# A minibinder against phosphoesterase HXTX, variant by variant

The starting design is a helical minibinder of 86 residues, set against phosphoesterase HXTX from Bacteroidota, or possibly one domain of it. All structures and binding effects here are computed predictions, not measurements.

Target: MEANPLILTLTLNQEAFDFFTQLRTEYFPPERNYLQAHLTLFHHLPPSENSVLDTLTEICKHQKAMDLEVSDLMSLGNGVAFKIDSQELFELYKHLQSQWEPFLIPQDKQKLRPHITIQNKVKPEVAKETEKEVRQTFNPFRIIGTGFTLWEYMGGPWKLYHQFTFLSE

Starting design: MTVLHKRMEAFVENPTAETIYAFYNAADDLYEAMRPFSLEELKRYFKVFLKHKELMKKDGRELMVSQFKFLIKEQKEEDEEERRRR

Folding the sequences together gives this model.
Amino acid sequence: MEANPLILTLTLNQEAFDFFTQLRTEYFPPERNYLQAHLTLFHHLPPSENSVLDTLTEICKHQKAMDLEVSDLMSLGNGVAFKIDSQELFELYKHLQSQWEPFLIPQDKQKLRPHITIQNKVKPEVAKETEKEVRQTFNPFRIIGTGFTLWEYMGGPWKLYHQFTFLSE
Amino acid sequence: MTVLHKRMEAFVENPTAETIYAFYNAADDLYEAMRPFSLEELKRYFKVFLKHKELMKKDGRELMVSQFKFLIKEQKEEDEEERRRR
């Protein structure tokens, strides 16, 4: 059997993780909501490539916790997400792309559009209503990227593979 | 190519209920599953999907149609914005 491909996410501080995961509980259709809140960086990394683990390990020797802005709501068409802005995250992503270029799939060579999904697989009119409701109390706020998490993609569910922690602020 | 991307290609090569639901049921988030597709791939896949949309029940079919339209529009707008910045 071939090993499963890996997904890389940016790890969020606990308060942010809990906040967005609770919003998934509220707005994501419950029969389809089997993931917690996440900010995906790469969708398909080779499980047998030492450079994946080695690069992330080396980065975490000197990367401090990362400040991120939750800047706006974002329509997904059939859902809603929060848009994340961070120049530091963008530069970190570009560095990873350059390090991993020979084995990246075309999809992971695109510009990063960081976001945290709270709803999908609903009709567009339901998504528009959710966006209006959430926007009533939304003001931009800041969260912290605290590391990396690697997951095995199991054809739907994600299985925790490795976690890496940034240096304290 | 992601697992979900490979499943969409399998549907395009052999359009059946089994192949489209292998994609649809594995994607908890259609935006995330489909946003890695290029504009050219989105157009090609959508064309095949529309030709065989009756393979899906109405609710899943409508979600797929709306997601294709949304992503095609989004990618076109980003390509135009990038051209203006150059």

The binder's N-terminus and helix 1 rest on target P5, H44, Q107 and Y153. The stretch from the end of helix 2 into helix 3 meets target R24, Y34 and L35, and hydrogen-bonds to target H43, H115, T117, N120 and K121. Helix 5 lies across target S75 to N78 and K121 to P124, with its E74 and E78 paired to target R113. Mutations always refer to the binder.

## 1. D28→I

D28→I is expected to leave binding about as it is. This loop residue gives up a salt bridge to target R24 and contact with L35, and the isoleucine lies against target F28, Y34 and G156. Nonpolar packing may repay the lost charge pair. The start remains the best design so far.

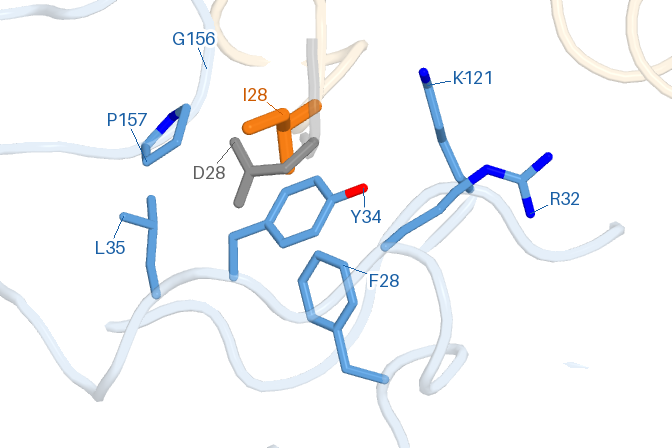
D28→I, with the old side chain gray, the new one orange, and target residues including F28, Y34 and G156 blue. Each close-up shows one of several predicted models, with close polar atoms joined by dashes; the text follows the consensus of the predictions, so the two can differ.

## 2. V3→R + F70→N

With V3→R + F70→N, predicted binding is far worse than the start's. V3 in helix 1 had touched target P5 and Y153, while F70 in helix 5 covered target S75 to G77. The variant cannot be placed reliably, so its contacts are unknown. Losing hydrophobic surface is a plausible cause, but neither mutation can be singled out.

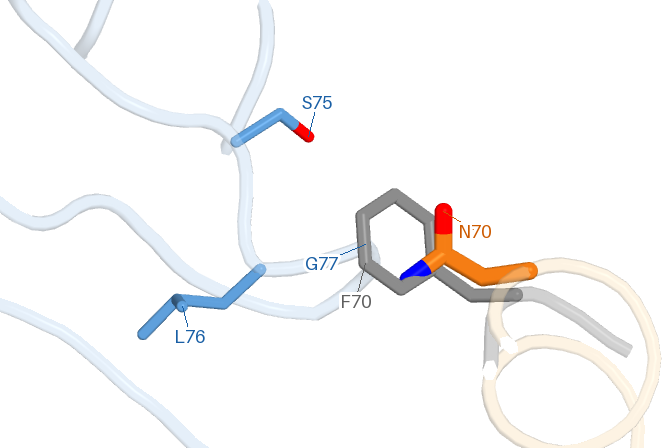
F70→N, with target S75, L76 and G77.

## 3. Y24→R

The modelled effect of Y24→R is reduced engagement. The helix 2 tyrosine leans on target K121 and makes a backbone hydrogen bond to it, whereas arginine finds no lasting partner. The binder shifts, and although its D28 gains a salt bridge to K121, its T2, V3 and A27 lose contacts. The ring probably helps seat the binder against the lysine's aliphatic stem.

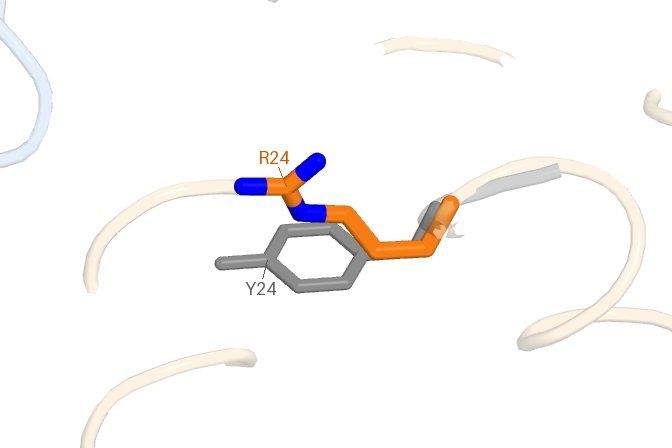
Y24→R, with the old binder laid onto the new pose.

## 4. L63→I

Once L63→I is introduced, the predicted interaction strengthens. This helix 5 residue keeps target K121 and V122 but trades K123 for N78. Binder Q67 also settles against N78, binder E32 packs against target H115, and binder A26 gains a backbone hydrogen bond to target Y153. Branching closer to the backbone seems to fit better here. This becomes the best design so far.

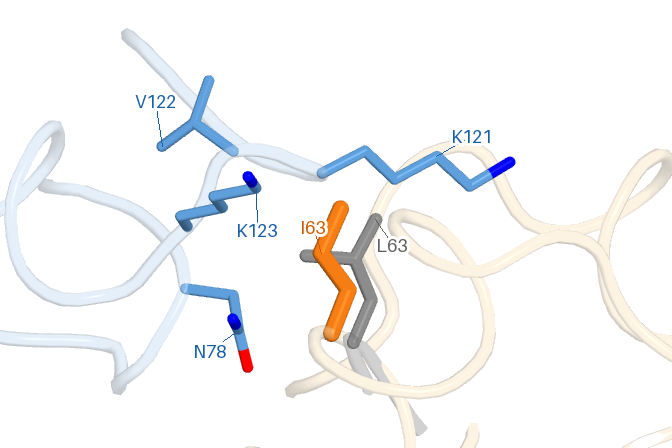
L63→I, with target N78, K121, V122 and K123.

## 5. I63→L + S66→G

I63→L + S66→G is expected to weaken binding greatly. The first mutation undoes the previous gain. The second removes a serine that hydrogen-bonds to target N78 and touches P124, leaving a glycine that only grazes N78. The loss exceeds what reversal alone would suggest, so the glycine probably contributes, perhaps also by loosening helix 5.

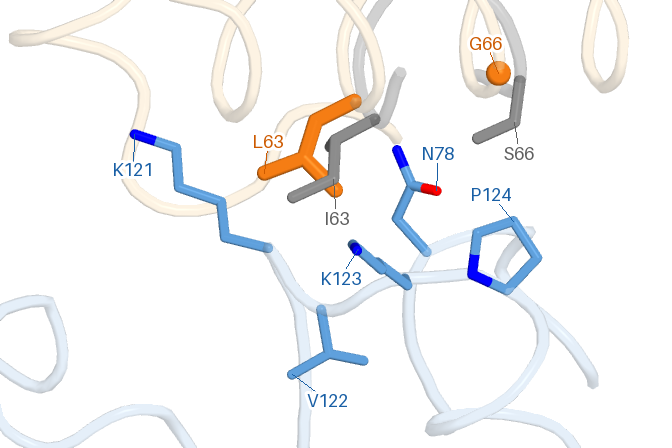
I63→L + S66→G, with target N78 and K121 to P124.

## 6. R7→S

For R7→S, predicted binding roughly equals that of the best design so far. The helix 1 arginine only brushes target G155 and serine makes no consistent contact, so there is apparently little to lose. R7 stays.

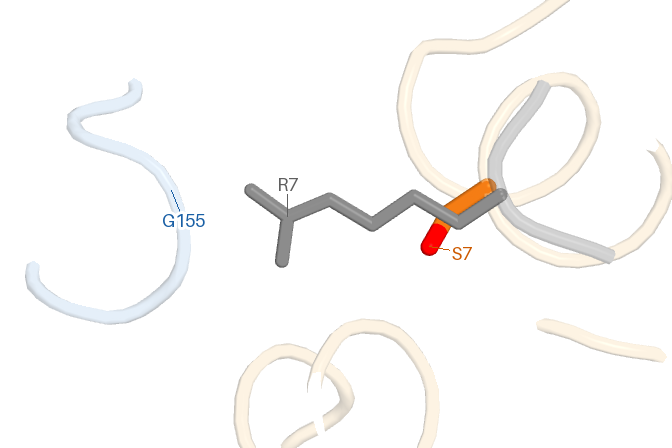
R7→S, with target G155.

## 7. V3→W + D28→W

Modelled engagement with V3→W + D28→W is comparable to the best design so far. W3 sits on target Y153, as valine did. W28 forfeits the salt bridge to target R24 but spreads over target I7, L35, H43, Y153 and W158. The broader packing brings no net gain, and neither mutation is kept.

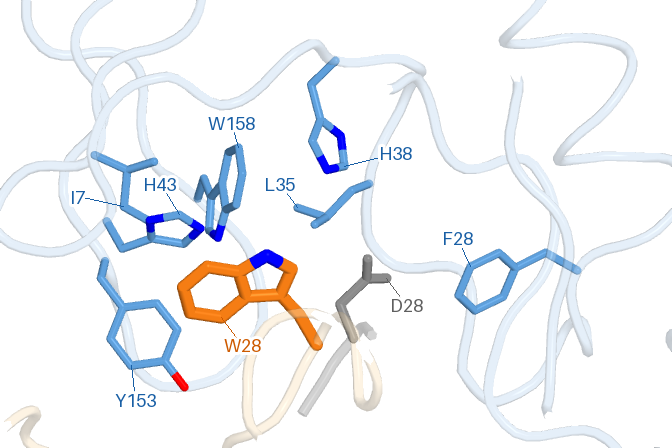
D28→W, with target residues including I7, L35, H43, Y153 and W158.

## 8. Y31→I + E74→Y

With Y31→I + E74→Y in place, the predicted interaction weakens sharply. Y31 in helix 3 spans target M74 and L76, but isoleucine reaches only L76. In helix 5, Y74 replaces a salt bridge to target R113 with a hydrogen bond and packing. Shorter reach, lost charge or both could be responsible.

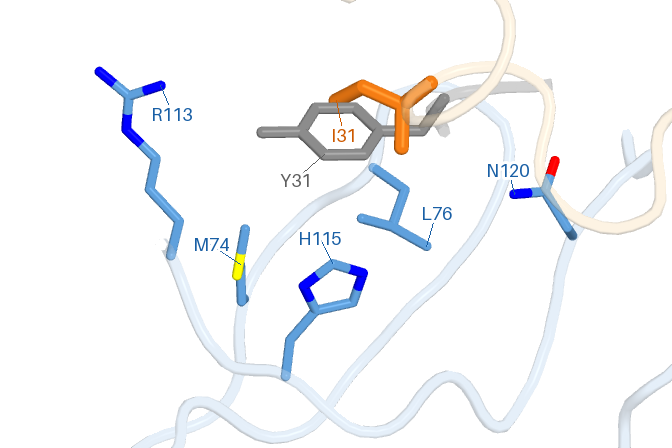
Y31→I, with target residues including M74, L76 and R113.

## 9. Y31→K + E78→W

Y31→K + E78→W is expected to weaken binding severely. Lysine likewise keeps target L76 and misses M74. W78 lies against target R113 without the glutamate's charge pairing, and binder E74 loses its bridge too. Both variants at position 31 also disturb the acids facing R113, so the two effects cannot be separated.

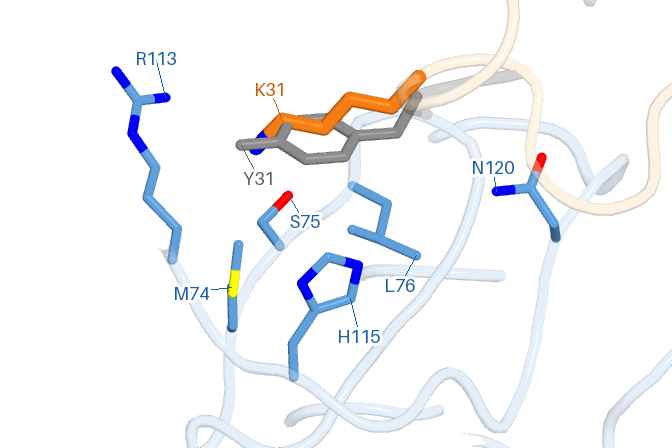
Y31→K, with target residues including M74, L76 and R113.

## 10. D29→N + G60→D

For D29→N + G60→D, predicted binding is better than that of the best design so far. In the loop, N29 preserves the hydrogen bonds to target T117 and N120 and adds packing against N120. In helix 5, D60 forms a salt bridge with target R32 where glycine had no regular partner, and neighbouring D59 gains packing against target K123. The new charge pair is an attractive explanation, but it is not tested alone. Both mutations are carried forward.

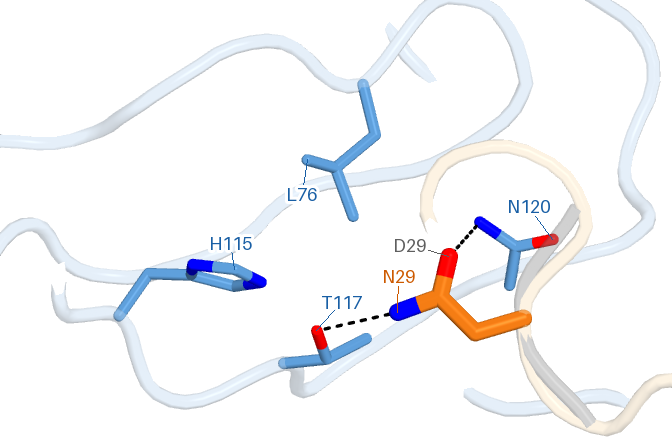
D29→N, with target L76, H115, T117 and N120.

## 11. I20→L + N25→D

I20→L + N25→D has little effect on modelled engagement. Both sit in helix 2, where position 20 holds no stable target contact with either side chain. D25 loses the asparagine's hydrogen bond to target R32 and merely skims target Y34 and K121, suggesting that bond is dispensable. Neither is kept.

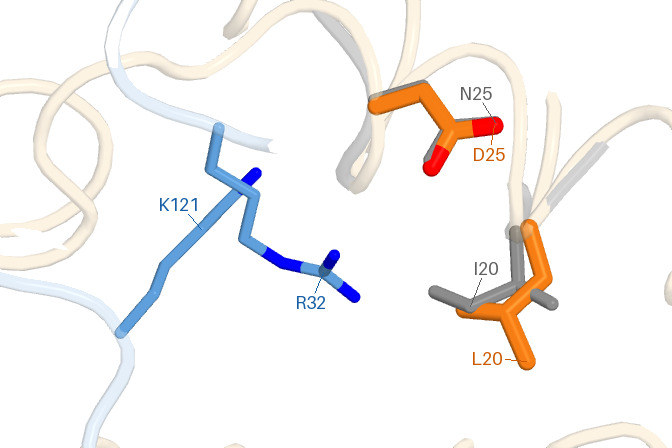
I20→L + N25→D, with target R32 and K121.

## 12. N25→Y + F70→Q

Once N25→Y + F70→Q is introduced, the predicted interaction is essentially unaltered. Y25 rests on target R32 and makes a backbone hydrogen bond to target Y34. Q70 scarcely reaches target L76 and G77, which phenylalanine covered, and binder N29 lets go of target N120. Gains may offset losses, or the ring at 70 may matter little. The pair is not retained.

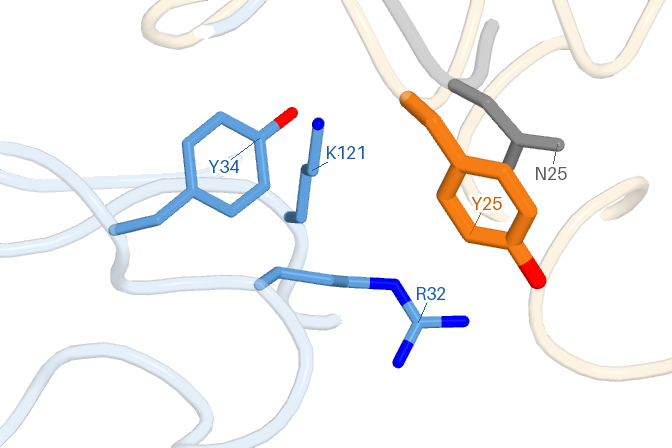
N25→Y, with target R32, Y34 and K121.

## 13. L30→D + D59→W

L30→D + D59→W is expected to weaken binding greatly. L30 in helix 3 lies on target K121 and makes a backbone hydrogen bond to target N120. Aspartate bonds to target H115 instead, and the preceding loop loses links to target R24, L35 and K121. W59 still touches target K123 but cannot form the salt bridge. A charge in a packing position may unsettle the loop, though either mutation could contribute.

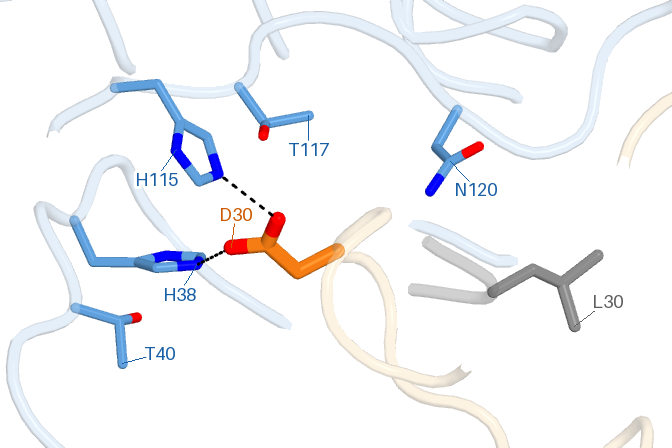
L30→D, with the old binder laid onto the new pose and target residues including H115, T117 and N120.

## 14. S66→H + Q67→Y

With S66→H + Q67→Y, predicted binding falls far below the best design so far. In helix 5, H66 keeps target N78 and P124 and adds G77. Y67 exchanges a hydrogen bond to the backbone of target L76 for bonds to target N120 and K121. Meanwhile binder N29 loses its packing against N120, and L30 its backbone bond there, so the larger rings may gain contacts at their neighbours' expense.

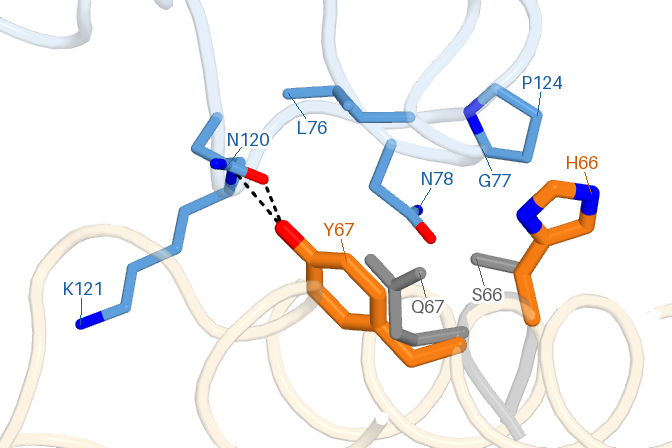
S66→H + Q67→Y, with target L76 to N78, N120, K121 and P124.

## 15. A26→G + D28→E

The modelled effect of A26→G + D28→E is improved engagement. G26, at the end of helix 2, retains the backbone hydrogen bond to target Y153, against which binder L4 now packs. E28 keeps the salt bridge to target R24 and contact with L35, while adding target F28 and Y34. Its extra methylene may allow charge pairing and aromatic contact together, although the glycine's share is unknown. Both are kept.

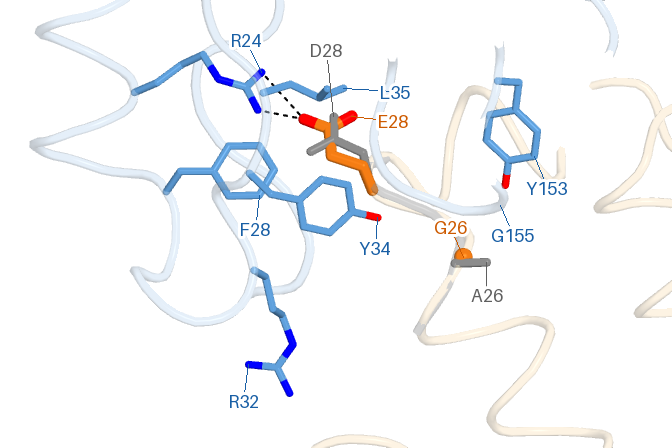
A26→G + D28→E, with target residues including R24, F28, Y34, L35 and Y153.

## What this target wants from a binder

The best design overall carries A26→G + D28→E + D29→N + G60→D + L63→I. It is predicted to bind far better than the start, with a confidently modelled interface.

Final design: MTVLHKRMEAFVENPTAETIYAFYNGAENLYEAMRPFSLEELKRYFKVFLKHKELMKKDDREIMVSQFKFLIKEQKEEDEEERRRR

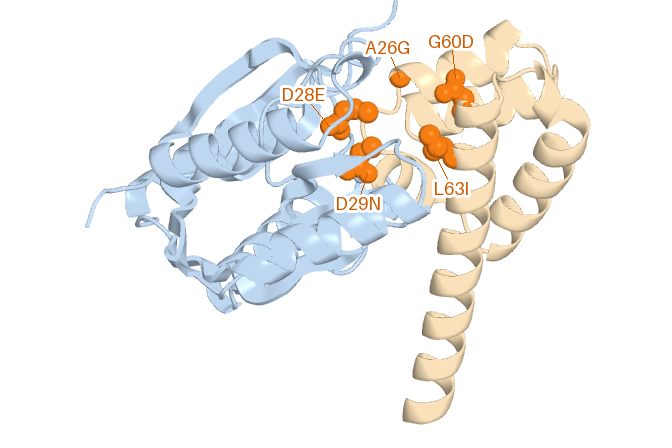
The final complex, with the target pale blue, the binder pale orange, and side chains that differ from the start as orange spheres.

The predictions favor a central segment, binder residues 24 to 32, that combines hydrogen bonds with packing. Y24 and L30 lie against target K121, Y31 covers target M74 and L76, and a compact polar residue at 29 meets target T117 and N120. Binder position 28 tolerates hydrophobic residues, but the best design uses glutamate, which both packs and pairs with target R24. Near the N-terminus, nonpolar residues at 3 and 4 cover target Y153.

Along helix 5, the predictions favor isoleucine at 63, serine and glutamine at 66 and 67 beside target N78, and acids facing the target's basic residues: 59 and 62 toward K123, 60 toward R32, and 74 and 78 toward R113. Binder positions 7, 20 and 25 appear more forgiving.

The predictions argue directly against arginine at binder position 24. Because the other large or plain losses come from paired mutations, their warnings are less specific: avoid charging 30 or replacing the ring at 31 while removing a helix 5 acid, making both 3 and 70 polar, putting glycine at 66, or placing rings at both 66 and 67.